Designing a nanobody against a DUF1844 protein

The target is a DUF1844 domain-containing protein from unclassified Candidatus Omnitrophota.

Target sequence: MDLHDKMGNTRSELEPNFSIFLTSLGMQAMIFLGEMPNPVNNETKLELARAKYMIDSIAMIRDKAKGNLSAEEQKLIDDILYGLRLKYAEKNK

Starting nanobody, numbered sequentially along the chain: QVQLQESGGGLVQPGGSLRLSCSASGSIFGINYVGWYRQALGKQRELVANIVAGFGTNYIDSVKGRFTISRDNAKNMVYLQMNSLKPEDTAVYFCNAFMLLITRTLRVYDYWGQGTQVTVSS

Backbone model:
Amino acid sequence: MDLHDKMGNTRSELEPNFSIFLTSLGMQAMIFLGEMPNPVNNETKLELARAKYMIDSIAMIRDKAKGNLSAEEQKLIDDILYGLRLKYAEKNK
Amino acid sequence: QVQLQESGGGLVQPGGSLRLSCSASGSIFGINYVGWYRQALGKQRELVANIVAGFGTNYIDSVKGRFTISRDNAKNMVYLQMNSLKPEDTAVYFCNAFMLLITRTLRVYDYWGQGTQVTVSS
């Protein structure tokens, strides 16, 4: 009996997960883009400078991770960046 | 698609305690925003507490020190432990999750339970 795999759901929680990390950064950017309330004060506010910083940080992470991403991770970060940049352009008008 | 269901509400005397539970159907593993909101009769729905990646655990001032939010990702459960309950805590309590939907467009999608009534009266 392999106790390590007995509760497959819990194994993911014990390890860092790059996709969860990227999604967290994307969510933070969406908060600053005014697409959902800030969880600390429950206020929805457009903060373009903070959004740009977060988007640029995600882009930096993609550049530094080049050659080390799975196909799924690569698609995820590309899709997140594309969507955030599109949303940023919509809000920066 | 995620569905949320609350339980543990009821009638309690002031100073009493209740533990609310929220179960999810479908996978909420990796959801970066889970929380509890409440709505008293005739009032707008208000945040109570949340757990948010990058922002930690947050509480509104009126419940700090009395309420504790927690989650168990392996069981797809979110909890709200409510101690030292007051009549002003009377409300319908809703479990909530926000998810970033990554498709052709980037969208924030919110999921809500149906609510559980908490009544605090002598």

The structures and outcomes described here are a model's predictions, and none has been measured.

The first mutant combines Y33→H in the nanobody's CDR1 loop with G54→Y in CDR2. Y33 rests against target M36 and P39, while G54 only grazes target Q28. Computed binding goes down, so the starting sequence remains the working design. H33 meets target M27, and Y54 reaches target I20 and F21 and hydrogen-bonds to the backbone of N17. But the nanobody shifts, and its F55 loses target Q28, I31 and P39, which may outweigh the gains.

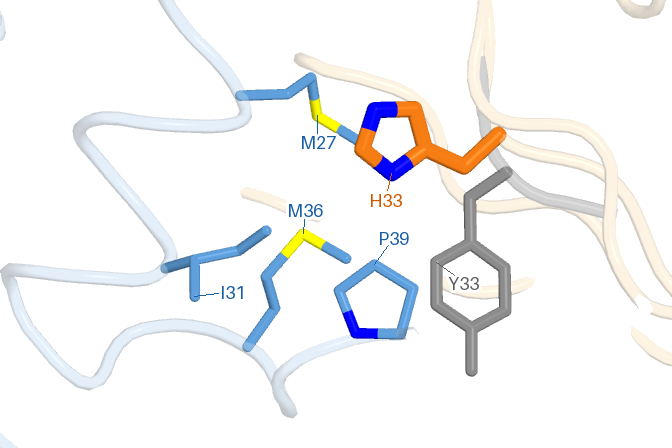
Y33→H near target M27, I31, M36 and P39, with the old side chain gray, the new one orange and target residues blue. Dashes in these pictures mark polar contacts in a single prediction; some don't hold up in repeat predictions, and the text doesn't count them.

Next come N58→L in CDR2 and L106→Q in CDR3. N58 touches target V40, and L106 lies against M30, G83 and L84 on the target's helices. The pair is predicted to diminish binding greatly, and no reliable bound arrangement emerges. A polar glutamine plausibly suits that greasy patch poorly, though either mutation could be responsible.

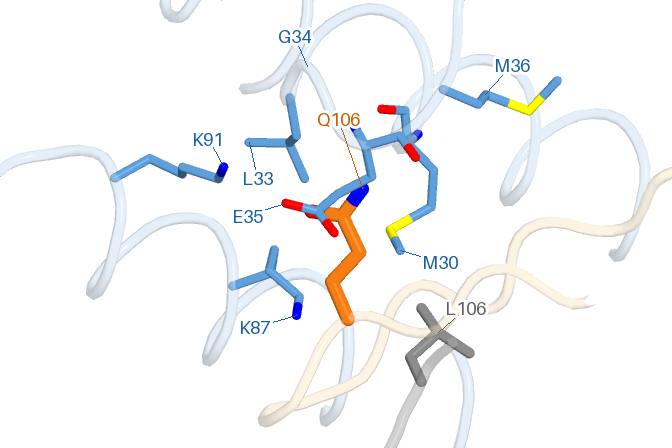
L106→Q overlaid on the working design's pose, near target M30, L33, M36 and K87.

F29→S and Y33→F both fall in CDR1. F29 has no consistent target contact, while Y33 sits on target M36 and P39. Computed binding goes up, and this mutant becomes the working design. F33 contacts target M27, I31 and P39, and the nanobody repositions so that its N32 hydrogen-bonds to target T23 and S24. In exchange, nanobody L47 leaves target N42, and nanobody N50 and V52 leave target P39. Losing the tyrosine hydroxyl may let the ring settle on a more hydrophobic surface, although S29 could contribute indirectly.

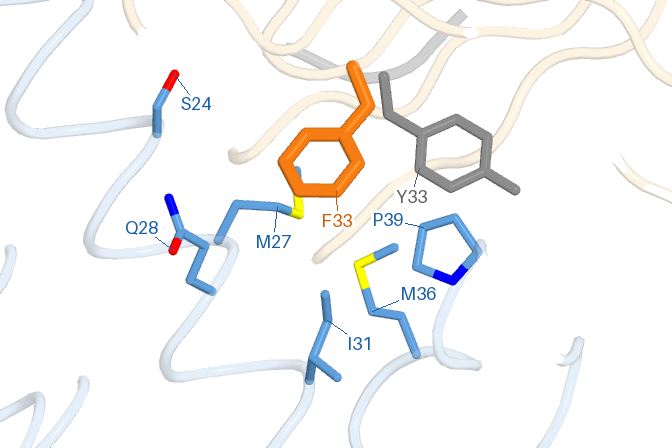
Y33→F among target M27, I31, M36 and P39.

In CDR3, L100→S is paired with I102→F. L100 covers target T23, G26 and M30, and I102 leans on target D79 and I80. Computed binding falls sharply, and the model cannot place the nanobody with confidence. Serine probably gives up useful hydrophobic contact, and phenylalanine may be too bulky for its site.

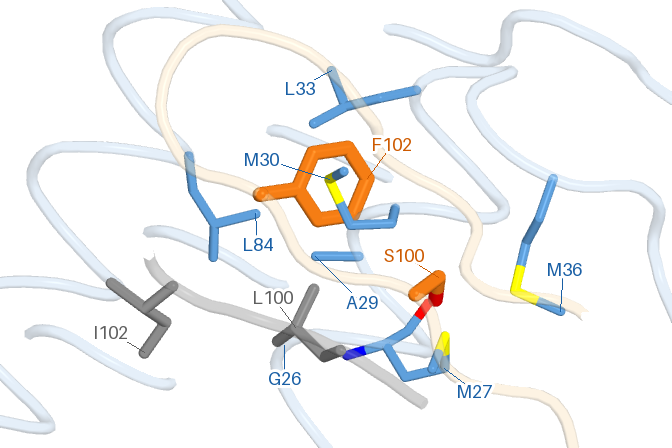
L100→S and I102→F overlaid on the working design's pose, with target G26, M27, M30 and L84.

L106→Y and V108→I enlarge two CDR3 side chains. L106 contacts target M30, G83 and L84, while V108 nestles among target methionines M27, M30 and M36. The mutations are predicted to diminish binding substantially. There is no dependable complex to inspect, but crowding around target M30, which both original residues touch, is one possible cause.

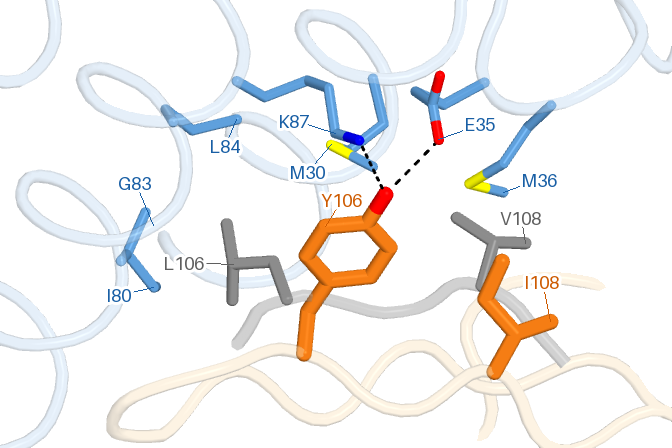
L106→Y and V108→I beside target M30, M36, G83 and L84.

F33→Y restores the original tyrosine, alongside M99→F in CDR3. F33 touches target M27, I31 and P39, whereas M99 just brushes target M27. Computed binding goes far down. Y33 now contacts target M36, and F99 still hardly reaches the target. The earlier contacts of nanobody L47, N50 and V52 return, while its N32 and A53 lose their hydrogen bonds to target S24 and its F55 leaves target F21. This reversal suggests that the hydroxyl at position 33 steers how the whole nanobody sits, though M99→F may add to the loss.

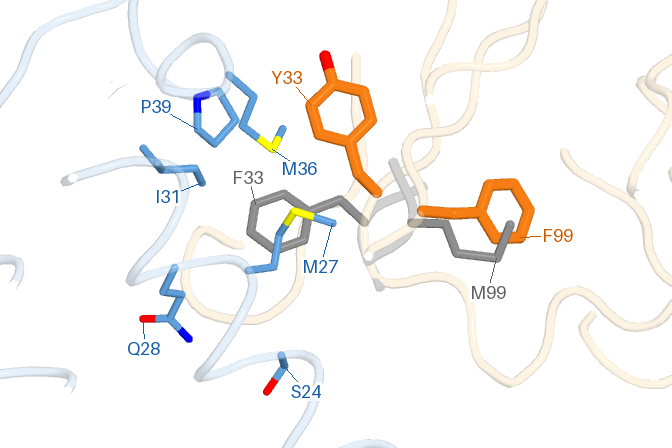
F33→Y and M99→F with target S24, M27, I31, M36 and P39.

Another CDR3 mutant carries F98→E and L106→F. F98 lies against target M36, and L106 against target M30, G83 and L84. The result is a large drop in computed binding, with no convincing placement on the target. A negative charge beside methionine could be costly, and a rigid ring may not fit where leucine does.

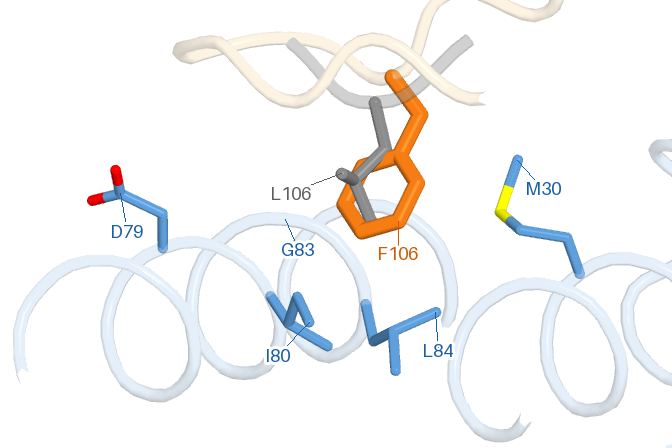
L106→F near target M30, I80, G83 and L84.

L106→R puts a charge at the patch formed by target M30, G83 and L84, while V108→A trims the valine that touches target M27, M30 and M36. Computed binding goes down steeply, leaving the new contacts uncertain. Both mutations reduce hydrophobic character opposite a nonpolar surface, which is a likely explanation.

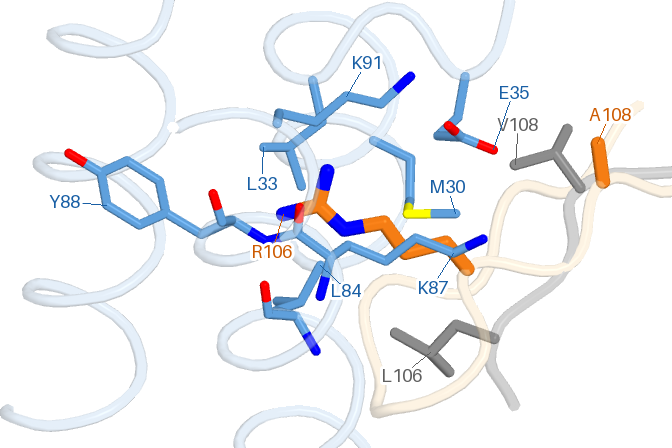
L106→R and V108→A overlaid on the working design's pose, near target M30, L84, K87 and Y88.

N32→R in CDR1 comes with I102→V in CDR3. N32 hydrogen-bonds to target T23 and S24 and touches M27, while I102 meets target D79 and I80. Together they are predicted to diminish binding severely, and the model finds no clear way to seat the mutant. Arginine may be too long to reproduce asparagine's hydrogen bonds, but this pair alone cannot separate that from the effect of the smaller valine.

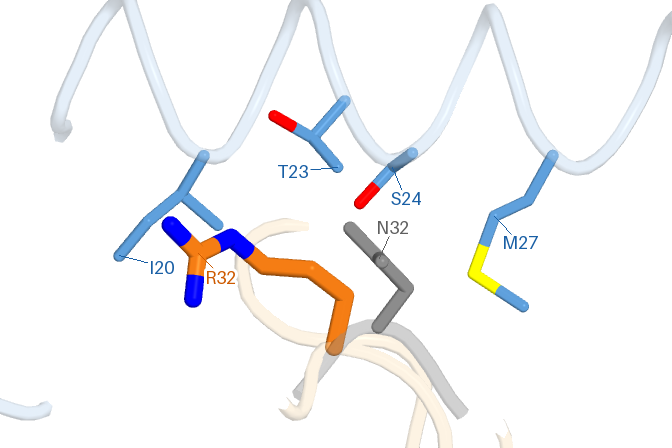
N32→R beside target I20, T23, S24 and M27.

The next mutant joins A53→K in CDR2 to I102→L. The backbone of A53 hydrogen-bonds to target S24, and I102 rests on target D79 and I80. Computed binding drops a long way, with no trustworthy pose. Where the backbone approaches the target so closely, there may be little room for lysine. Leucine's different branching could also matter.

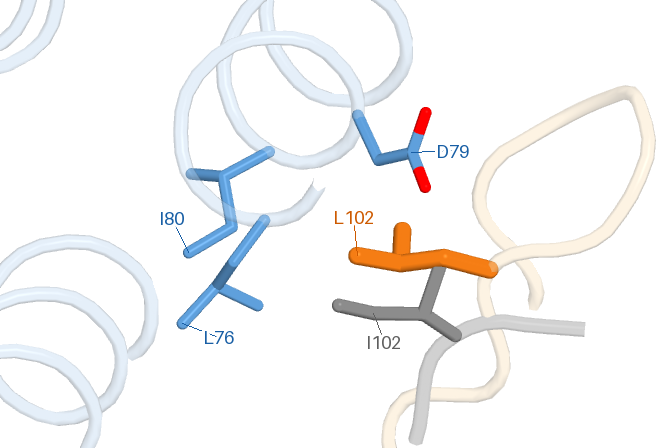
I102→L with target L76, D79 and I80.

F33→L replaces the ring that contacts target M27, I31 and P39, and L106→Q replaces the leucine on target M30, G83 and L84. This combination is predicted to diminish binding strongly, and its geometry is unresolved. Q106 has now appeared in two heavy losses, so the result says little about whether leucine alone could serve at position 33.

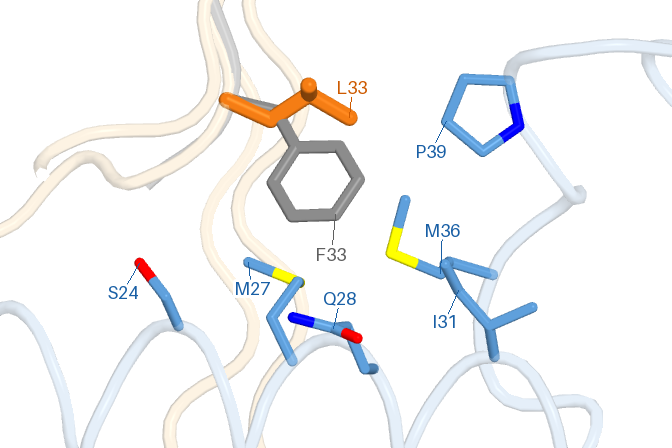
F33→L overlaid on the working design's pose, among target M27, I31, M36 and P39.

With L100→T and V108→F, one CDR3 side chain shrinks and another grows. L100 sits over target T23, G26 and M30, and V108 touches target M27, M30 and M36. Computed binding plunges, and no well-defined complex forms in the model. Threonine, like serine earlier, may be too short and polar to replace leucine, while phenylalanine may crowd the methionines.

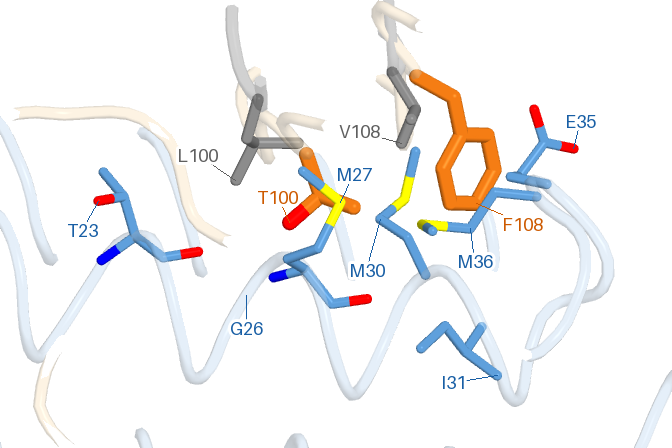
L100→T and V108→F overlaid on the working design's pose, with target T23, G26, M27, M30 and M36.

F98→I and V108→I keep both positions hydrophobic. F98 contacts target M36, and V108 contacts target M27, M30 and M36. Computed binding goes down by a wide margin. I98 touches target M27 and M36, while I108 keeps only M30 and M36. Over in CDR1, N32 loses its hydrogen bond to target S24, and F33 loses target M27 and I31. Reshaping CDR3 seems to disturb the neighboring loop's fit, so hydrophobicity alone is probably not enough.

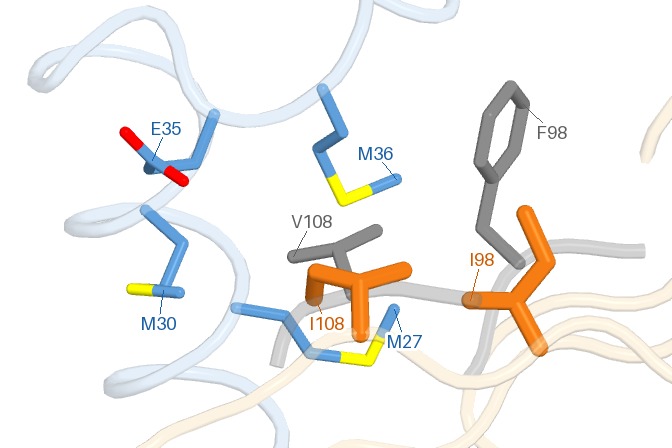
F98→I and V108→I near target M27, M30, E35 and M36.

N32→R returns, this time with F55→S in CDR2. N32 forms hydrogen bonds with target T23 and S24, and F55 lies across target F21, S24 and L25. The mutations are predicted to diminish binding drastically, without a credible bound structure. Arginine again may disrupt the polar contacts, and serine cannot cover the surface that a phenyl ring does.

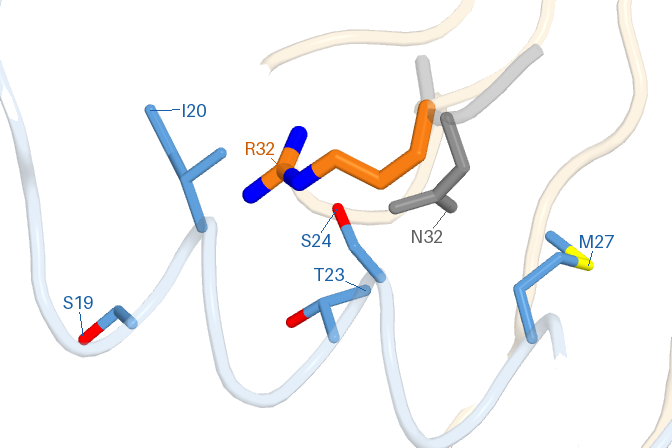
N32→R with target S19, I20, T23, S24 and M27.

L106→G removes the side chain that meets target M30, G83 and L84. V108→T swaps a methyl group for a hydroxyl beside target M27, M30 and M36. Computed binding falls heavily, and the nanobody's position is left in doubt. Lost hydrophobic contact is a likely cause, and glycine may also loosen the loop.

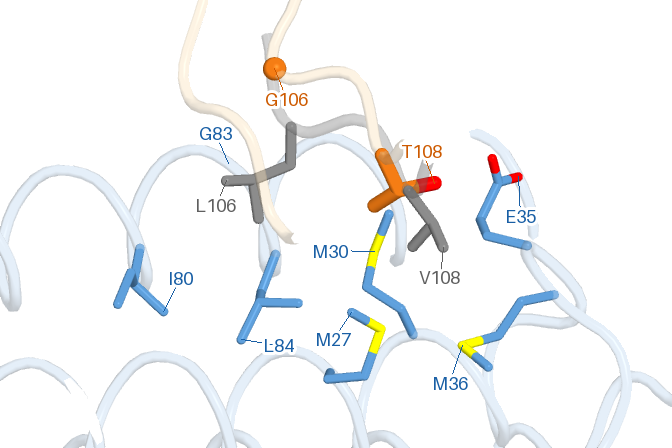
L106→G and V108→T overlaid on the working design's pose, near target M27, M30, M36, G83 and L84.

F98→T and I102→V make two CDR3 side chains smaller. F98 touches target M36, and I102 touches target D79 and I80. The pair is predicted to boost binding, and both mutations enter the working design. T98 now contacts target M27, while V102 keeps target D79 and I80 and adds L76. Compact side chains may let the loop sit more snugly, though neither mutation can be credited alone. Valine's presence here also points to N32→R as the likelier problem when those two were combined.

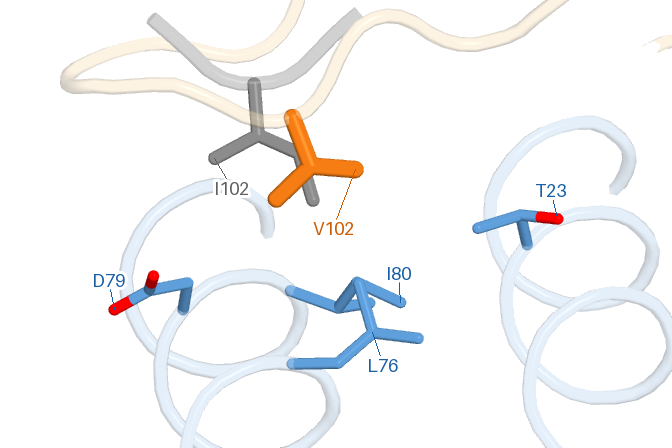
I102→V beside target T23, L76, D79 and I80.

This mutant is the best design overall, carrying F29→S, Y33→F, F98→T and I102→V. Its computed binding is better than that of the starting nanobody, and the model is moderately confident in its interface.

Final sequence: QVQLQESGGGLVQPGGSLRLSCSASGSISGINFVGWYRQALGKQRELVANIVAGFGTNYIDSVKGRFTISRDNAKNMVYLQMNSLKPEDTAVYFCNATMLLVTRTLRVYDYWGQGTQVTVSS

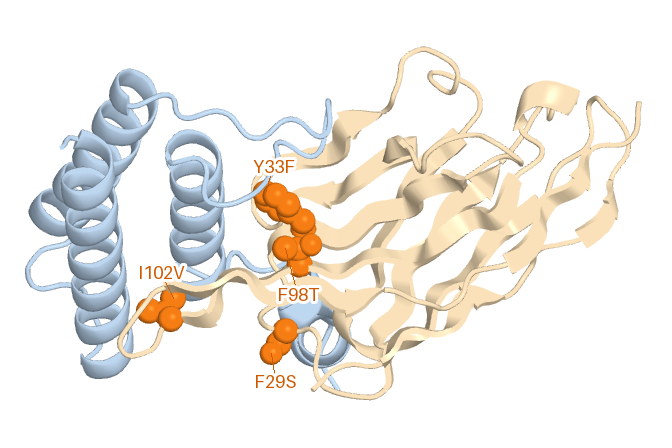
The final complex, with the target pale blue, the nanobody pale orange and the side chains that differ from the start as orange spheres.

The predictions favor a binder that covers the target's methionine-rich surface with closely fitted, mostly hydrophobic side chains. In CDR3, that means L100 on target T23, G26 and M30, L106 on target M30, G83 and L84, and V108 on target M27 and M36. Every mutant that alters one of these three has far lower computed binding, although each carries two mutations. Small, branched residues are favored as a pair nearby, with T98 against target M27 and V102 against target L76, D79 and I80.

In the other loops, the predictions favor phenylalanine at nanobody position 33, facing target M27, I31, M36 and P39, and at position 55, facing target F21, S24 and L25. The polar anchors are nanobody N32, which hydrogen-bonds to target T23 and S24, and the backbone of nanobody A53, which also bonds to target S24. Framework residue D72 sits near the similarly charged target E13, a possible repulsion that remains untested.

The modelled results argue against tyrosine at nanobody position 33, long positive side chains at 32 and 53, and small polar ones at 55 and 100. At 106 and 108, larger, smaller and more polar replacements all accompany predicted losses, so leucine and valine remain the favored choices.